A helical protein surface that mixes charged groups, amides and exposed hydrocarbon sets a binder two tasks at once. It must replace the water it strips from polar groups with suitable partners, and it must fit the nonpolar parts closely. Here the surface belongs to a DUF2249 domain-containing protein from Oceanospirillaceae, and the binder is an antibody Fv with a heavy chain (HC) and a light chain (LC).

Target sequence, possibly one domain of the protein: MPQLVHIDVSELEPPEPMATVLKSLQQLESDAALRVYHRRQPFPLFKLLDEMGYAYHCIELNYSEFAIYIWLKNEESLHDFCYQAANQELAS

Starting design: VH: EVQLQESGAELMKPGASVKISCKATGYTIANYFTEWIKQRPGHSLEWIGEILPRFGLIYYNEKVKGKVTFTADASSNTAYMQLSSLTSEDSAVYYCARLHARPYYWGQGTTLTVSS VL: DIELTQSPATLSVTPGDSVSLSCRASQSVSGNLHWYQQKSHESPRLLIKYTSELASGIPSRFSGSGSGTDFTLSINSVETEDFGVYFCQQDYSIVLTFGGGTKLDIK

The predicted pose of the binder on its target:
């Protein structure tokens, strides 16, 4: 069963959200995914994730409320796991 | 073998500036956060700040704002901390460390003595 | 900043005793509490990561426990090489903070 690690950076000021996400990713087990709660879409982060070999899926929960699912691109089971988790979150 | 090798001990006069180096062997320093940590004799450790060179991320402890500058050089795989306007309060051992990614590493420490 | 308060400040023990060192955080650090040993003129040595994870190469007589704001480092059957200063560190916040340390003296 894949693990989903949750962090909340919504109350942090730049550049702290990006640093927090990157530190969390560097600690993440290869069979785990990261879910980030953020108050905006962090476009600079998305660019870096691609360079680092991470996939991501960002969903809008409400105005200024986003959940960003992040996992290693080459982990096919994590892709399906993250999309299922995101769909469940949107349905709730 | 992975290690963080810091520059040697420094004896400095008040008002001068000093640049302490931290060379990584066995991994690419630009891809990881490097922490800088101060320890005065008989005191606990104090976090100075961190740098992630690849993405230009630098964070200083507010207590040292204006005192320190972090840089890094990819070609030498070395991180640097510059301390300016030295006073006796800057006399301490300074460590560089990798604390946010496994495995974890500490430099051997650089002793700075500021003597009037 | 999250303040870490360690107690006792100094502890004198005989080899073979078992001891517990306390670290209290000023607010919850979840499980982001780590323990180090530092001997004279040496870099800190990681003992415990994330409250209870024993670091590689650390003897099993060391263990960690706690959660939230109250954490404990335990040493079962202290050995003479265990003298030194022990401190806790949190990285729950971006600003890393360290406890003031507990000095372990061997009688």

Every structure and effect described here comes from prediction, and none from a binding experiment. Numbering runs sequentially along each chain and follows no antibody scheme.

In the starting model, HC E50 forms a salt bridge with target K23, which also lies against HC F33 and H100. Target Q26 and Q27 provide hydrogen-bonding partners, HC F55 covers target L48 and M52, and LC I94 meets target E16. Each step applies one or more mutations to the incumbent, the best design so far, and is judged against it.

## Step 1: HC H100G

HC H100G, in CDR-H3, is predicted to diminish binding sharply. The histidine rests against target K23 and makes a backbone hydrogen bond with target Q27, whereas the glycine variant cannot be placed reliably on the target. Glycine removes the ring and frees the backbone, so both packing and loop shape may suffer. The starting design remains the incumbent.

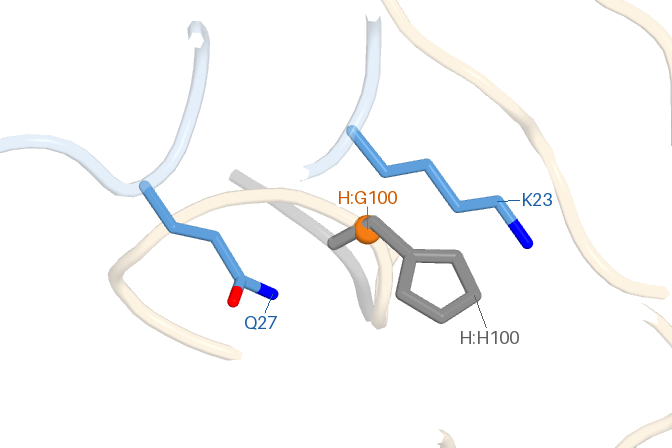
HC H100G beside target K23 and Q27, with the old side chain in gray, the new in orange and target residues in blue. The close-ups each come from a single predicted structure, whose polar contacts are dashed; the text goes by what most predictions agree on, which may be fewer bonds.

## Step 2: HC F55Y

With HC F55Y, in CDR-H2, predicted binding is improved. Tyrosine covers target L48 and M52 just as phenylalanine does, and its hydroxyl has no evident partner. Elsewhere, LC I94 gains contact with target P15 and a backbone hydrogen bond with target E16, which suggests that the Fv settles a little differently. This variant becomes the incumbent.

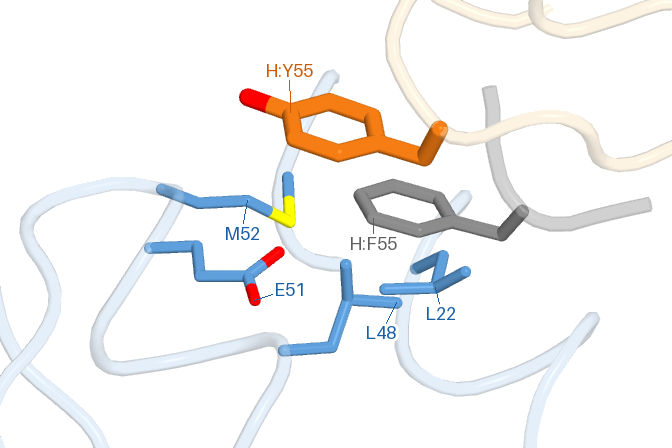
HC F55Y with target L22, L48, E51 and M52.

## Step 3: HC N31S

HC N31S, in CDR-H1, leaves predicted binding essentially unchanged. The backbone hydrogen bond with target Q26 survives, so one small polar side chain appears to serve as well as the other. The incumbent keeps N31.

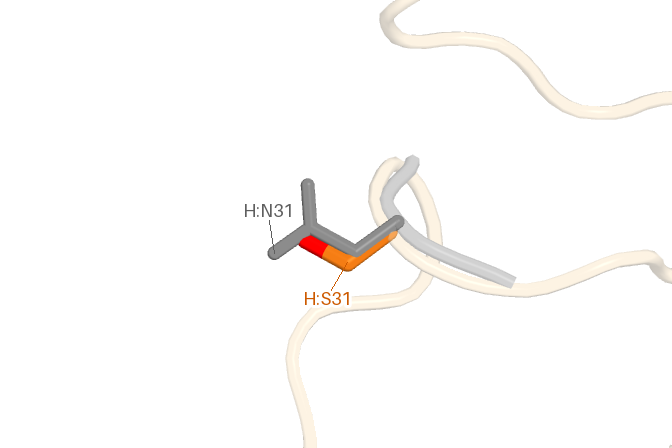
HC N31S, with no target residue near enough to be drawn.

## Step 4: HC-independent site LC I94Y

For LC I94Y, in CDR-L3, the predicted effect is negative. Isoleucine fits against target P15, E16 and A19 and makes a backbone hydrogen bond with E16. Tyrosine retains only the packing against E16. A long, flat ring probably suits this spot less well than a compact branched chain, and I94 stays.

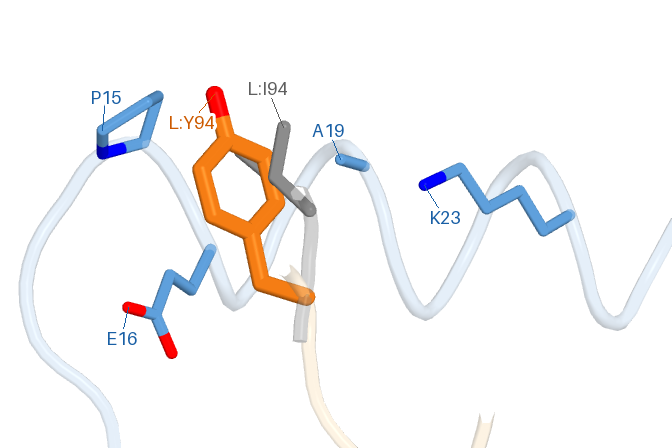
LC I94Y with target P15, E16, A19 and K23.

## Step 5: HC H100G + HC A101R + LC I94Y

HC H100G + HC A101R + LC I94Y is predicted to destabilize the complex severely, and no dependable binding mode emerges. Two of these mutations are already unfavorable alone. The third puts a long cation where a CDR-H3 alanine meets target Q26, but its share cannot be read from this combination. None is kept.

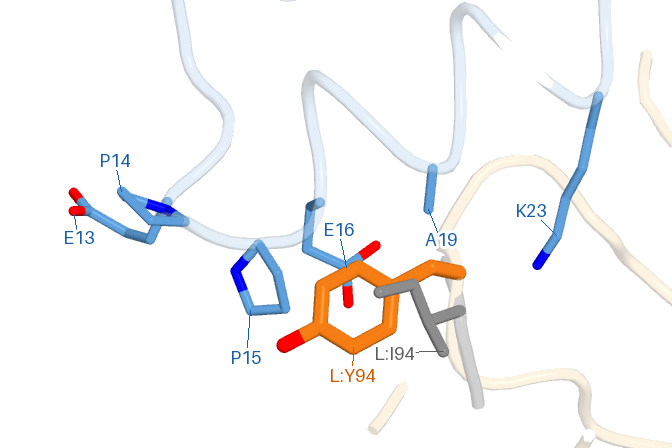
LC I94Y, with the variant laid onto the earlier design's pose, near target P15, E16, A19 and K23.

## Step 6: HC Y104M + LC Y50F + LC S93Y

After HC Y104M + LC Y50F + LC S93Y, predicted binding is about the same. HC 104 in CDR-H3 and LC 50 in CDR-L2 both give up hydrogen bonds to target Q27, although LC F50 still lies against it. Meanwhile LC Y93 in CDR-L3 reaches target L12 and E16, which the serine hardly approaches, and HC R102 gains packing against Q27. The added packing may offset the lost bonds. The incumbent stands.

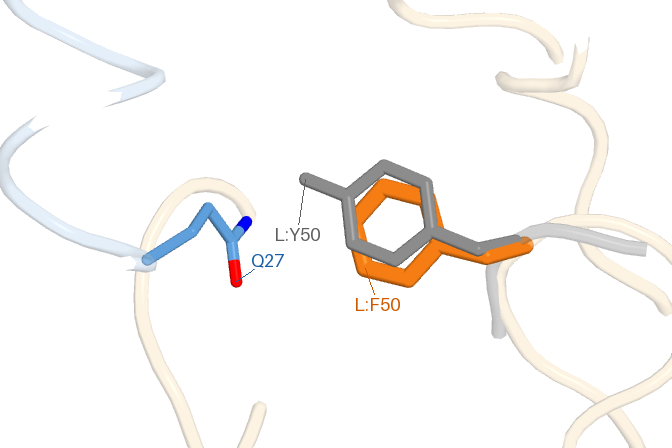
LC Y50F beside target Q27.

## Step 7: HC A101R

HC A101R on its own is predicted to diminish binding greatly. Alanine sets its methyl group against target Q26, while with arginine the model finds no trustworthy arrangement of the complex. The likely reason is too little room for a long, charged side chain, so A101 stays.

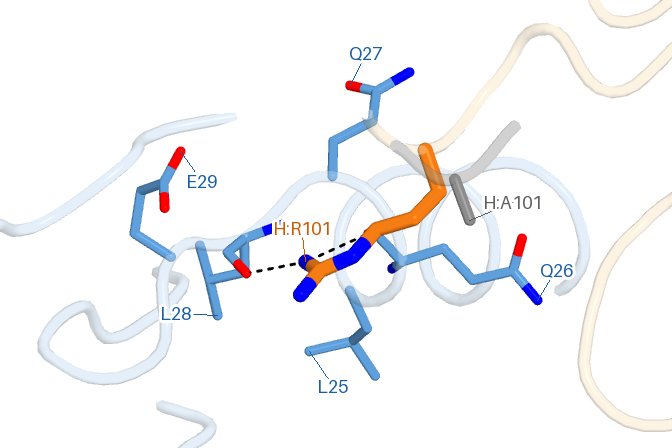
HC A101R with target L25, Q26, Q27, L28 and E29.

## Step 8: LC E53T

The predicted effect of LC E53T, in CDR-L2, is neutral. Neither residue makes lasting contact with the target. A salt bridge appears between HC R102 and target E29, yet brings no net gain, perhaps because exposed charges are already well served by water. The mutation is not carried forward.

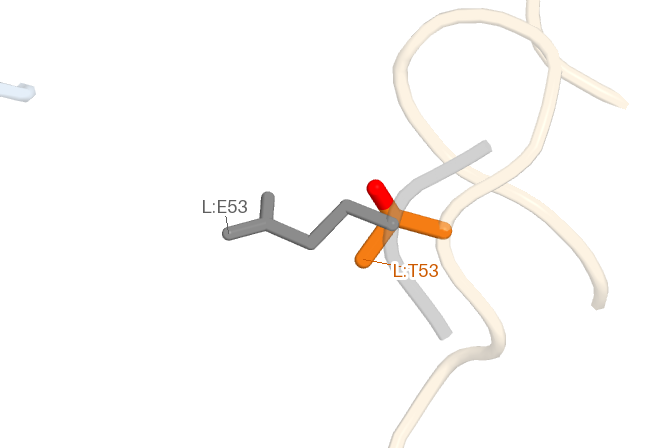
LC E53T, with no target residue within drawing range.

## Step 9: HC A101R + LC I94L + LC V95P

With HC A101R + LC I94L + LC V95P, predicted binding is greatly reduced, and the placement of the Fv becomes uncertain. A101R does this much alone, so little can be learned about the CDR-L3 mutations, which reshape the side chain facing target P15, E16 and A19 and constrain the backbone next to it. All are discarded.

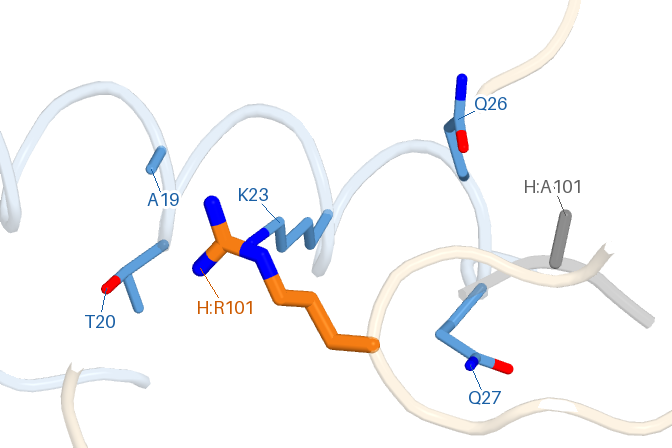
HC A101R, with the variant laid onto the earlier design's pose, near target K23, Q26 and Q27.

## Step 10: LC N32L

LC N32L, in CDR-L1, is predicted to destabilize the complex. Neither side chain engages the target steadily, but LC Y50 loses its packing against target Q27. The asparagine may help position that ring from behind the interface, and it is retained.

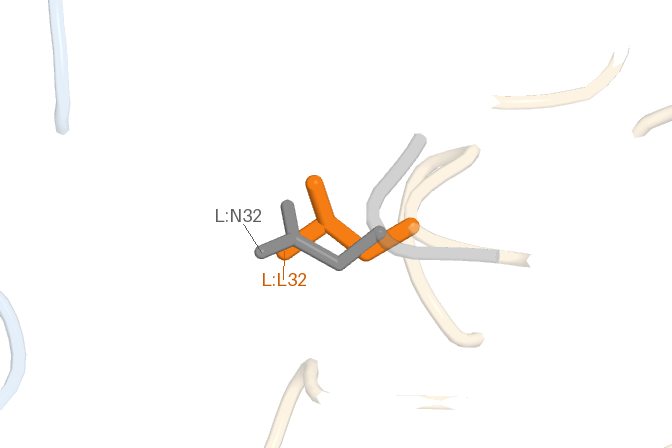
LC N32L, with no target residue close enough to appear.

## Step 11: HC Y104N

HC Y104N has a negative predicted effect. Tyrosine hydrogen-bonds to target Q27, whereas asparagine, though polar, is presumably too short to reach it. Methionine also loses this bond in step 6 without a net cost, but there its greater bulk or the accompanying mutations may compensate. Y104 stays.

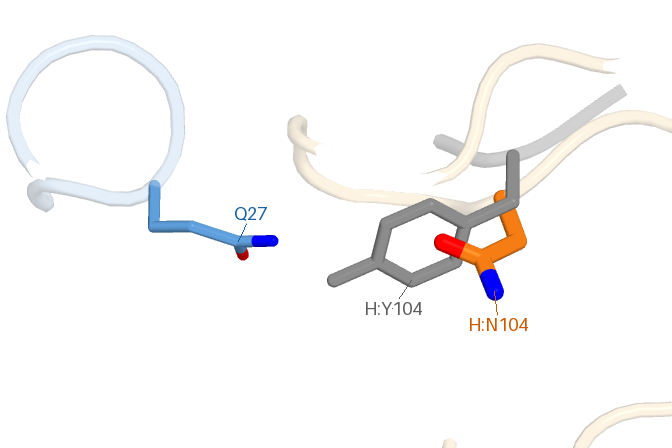
HC Y104N beside target Q27.

## Step 12: HC L52I + HC Y59P + LC Y50F

HC L52I + HC Y59P + LC Y50F is predicted to diminish binding markedly. In CDR-H2, HC 52 only grazes target Q26 with either side chain, but proline surrenders the hold of HC Y59 on target P15 and A19, merely brushing A19. LC I94 loses P15 and its bond with target E16, and target Q27 loses hydrogen bonds from HC Y104 and LC 50.

New contacts of HC Y55 with target L22, HC L57 with A19 and HC R102 with target E29 do not make up the difference. Proline is the natural suspect, though it is not tested alone. The incumbent is unchanged.

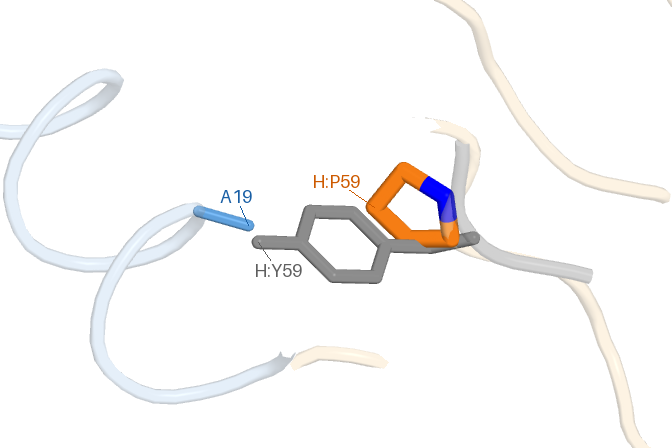
HC Y59P near target A19, with the old binder laid onto the new pose.

## Step 13: HC Y55D + LC Y50W + LC Y92S

For HC Y55D + LC Y50W + LC Y92S, the predicted effect is strongly negative, with no reliable docking geometry. Aspartate offers a charge to the hydrocarbon-rich patch of target L48 and M52, a plausible mismatch. Tryptophan also adds bulk beside target Q27, and serine removes a CDR-L3 ring that has no persistent target contact. The causes cannot be separated, and the set is dropped.

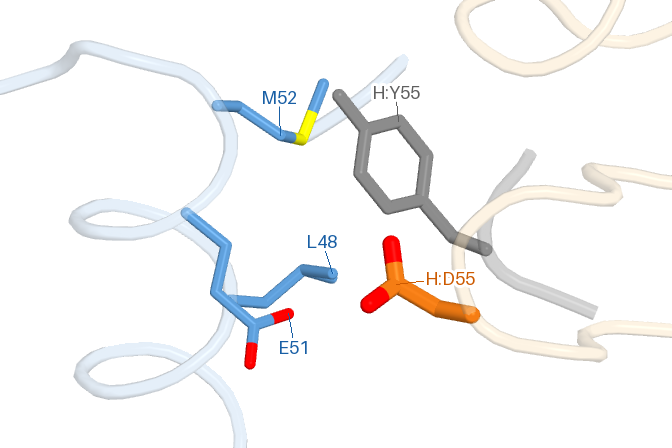
HC Y55D with target L48, E51 and M52.

## Step 14: HC R102G + HC P103A + LC S93T

Predicted binding falls steeply with HC R102G + HC P103A + LC S93T, and the modelled complex is too uncertain to show contacts. In the incumbent, HC R102 hydrogen-bonds to target Q27, HC P103 stays clear of the target and LC S93 skims target E16. Gaining a glycine while losing a proline could well loosen CDR-H3. Nothing is kept.

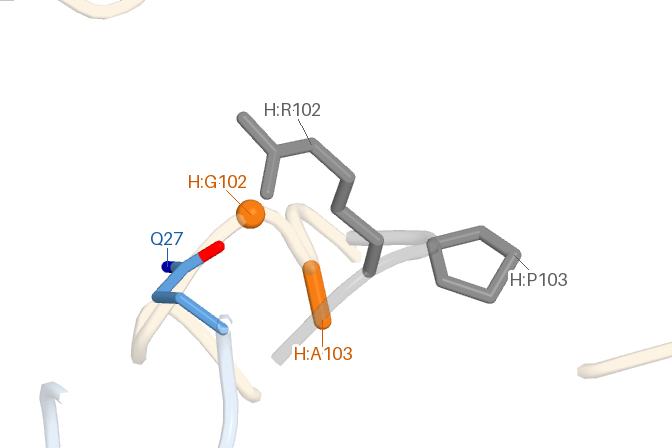
HC R102G + HC P103A near target Q27, with the variant laid onto the earlier design's pose.

## Step 15: HC Y55M + LC Y50R + LC S93T

HC Y55M + LC Y50R + LC S93T is predicted to destabilize the complex substantially. Methionine keeps target L48 but trades target M52 for M18. LC R50 disengages from target Q27, LC T93 makes no lasting contact, and LC I94 loses its backbone bond with target E16, while HC Y32 gains contact with target Q26. Flexible chains seem poor substitutes for the two rings, although neither replacement is isolated. The incumbent holds.

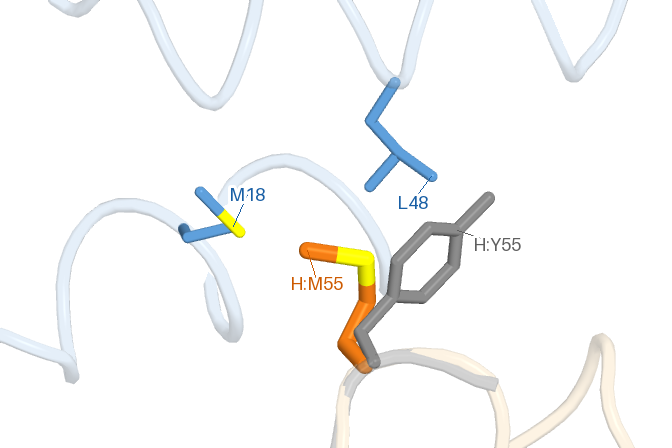
HC Y55M near target M18 and L48, with the old binder laid onto the new pose.

## Step 16: HC Y32W + HC Y55I + HC R102S

With HC Y32W + HC Y55I + HC R102S, predicted binding is much reduced, and no credible pose results. The set enlarges a CDR-H1 ring at the fringe of target Q26, removes the ring over target L48 and M52, and shortens the side chain that bonds to target Q27. Any of these could contribute, and none is adopted.

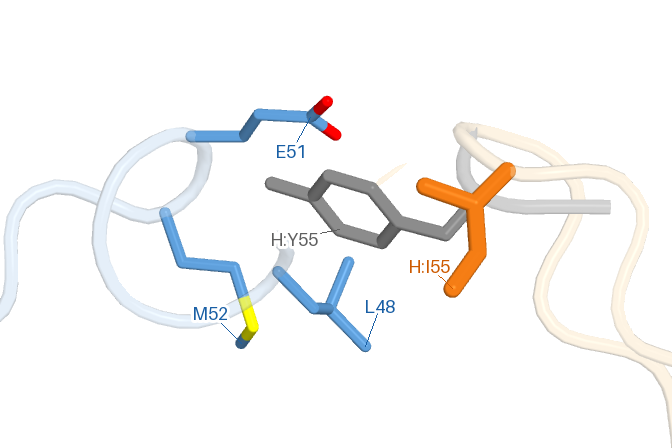
HC Y55I, with the variant laid onto the earlier design's pose, near target L48, E51 and M52.

## Step 17: HC R102K + LC Y50F + LC S93T

HC R102K + LC Y50F + LC S93T is predicted to boost binding. HC 102 exchanges its hydrogen bond with target Q27 for a salt bridge with target E29. LC F50 keeps its ring against Q27 without the hydrogen bond, and LC T93 remains marginal to target E16. The charge pair is a tempting explanation, but arginine forms one in step 8 without benefit, so the credit belongs to the set. This variant becomes the incumbent.

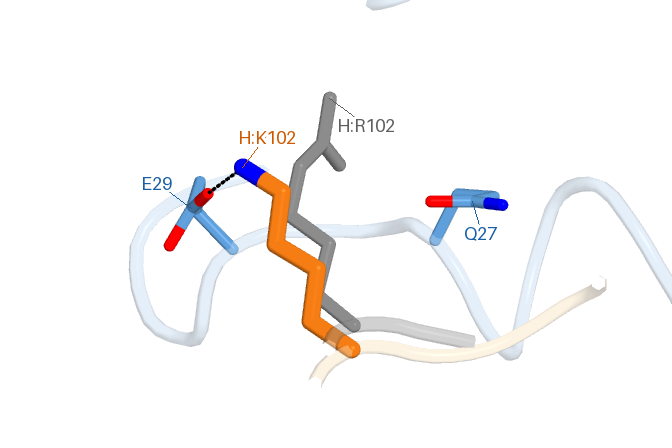
HC R102K with target Q27 and E29.

## Step 18: HC F33N + HC Y55F + HC L57G

The predicted effect of HC F33N + HC Y55F + HC L57G is large and negative, leaving the binding mode unresolved. Phenylalanine at HC 55 gives a defined complex in the starting design, so suspicion falls mainly on the other mutations. F33N removes the CDR-H1 ring against target K23, and L57G strips a CDR-H2 side chain that lightly meets target L22. The incumbent is retained.

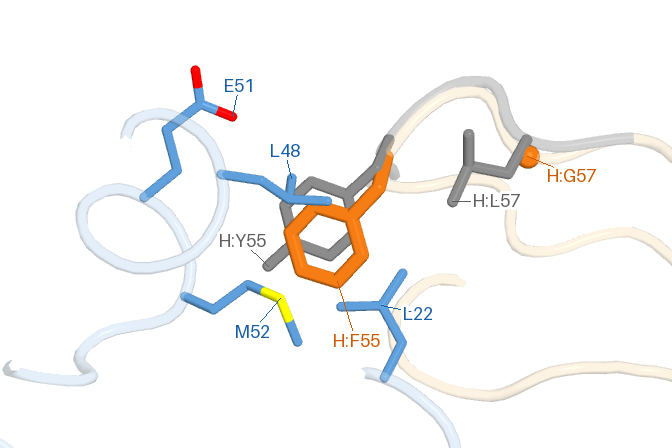
HC Y55F + HC L57G near target L22, L48, E51 and M52, with the variant laid onto the earlier design's pose.

## What the predictions favor

The best design overall is that of step 17, carrying HC F55Y + HC R102K + LC Y50F + LC S93T. Its interface is modelled with confidence, and its predicted binding is far better than that of the start.

Final design: VH: EVQLQESGAELMKPGASVKISCKATGYTIANYFTEWIKQRPGHSLEWIGEILPRYGLIYYNEKVKGKVTFTADASSNTAYMQLSSLTSEDSAVYYCARLHAKPYYWGQGTTLTVSS VL: DIELTQSPATLSVTPGDSVSLSCRASQSVSGNLHWYQQKSHESPRLLIKFTSELASGIPSRFSGSGSGTDFTLSINSVETEDFGVYFCQQDYTIVLTFGGGTKLDIK

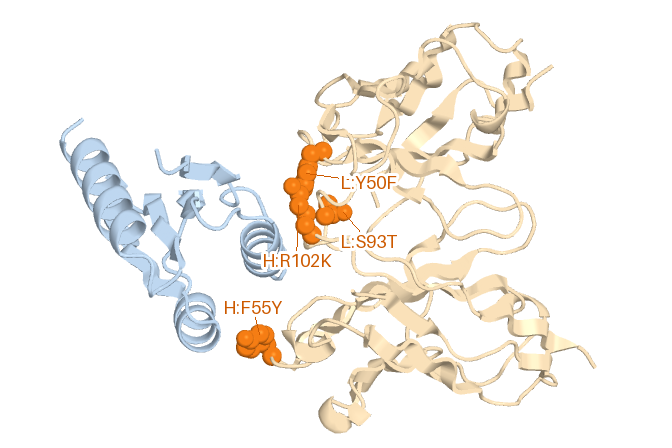
The whole final complex, with the target in pale blue, the binder in pale orange and side chains that differ from the start as orange spheres.

The predictions favor enclosing target K23, with HC F33 and H100 along its side chain and HC E50, never varied here, pairing with its charge. At target Q26 they favor a small residue at HC 101 and a backbone hydrogen bond at HC 31, where asparagine or serine serves. Target Q27 is best flanked by HC Y104, which bonds to it and lies against it, and by a ring at LC 50 whose hydroxyl appears dispensable. Lysine at HC 102 faces target E29, though its separate worth is unproven.

On the nonpolar patches, the preference is for an aromatic ring at HC 55 over target L48 and M52, with tyrosine ahead of phenylalanine, and for HC Y59 and the compact LC I94 around target P15 and A19, with I94 also engaging E16.

The single mutations to avoid are HC H100G and A101R above all, followed by HC Y104N, LC I94Y and LC N32L. On the weaker evidence of combinations, the predictions also disfavor nonaromatic residues at HC 55 and new glycines or prolines in the contact loops.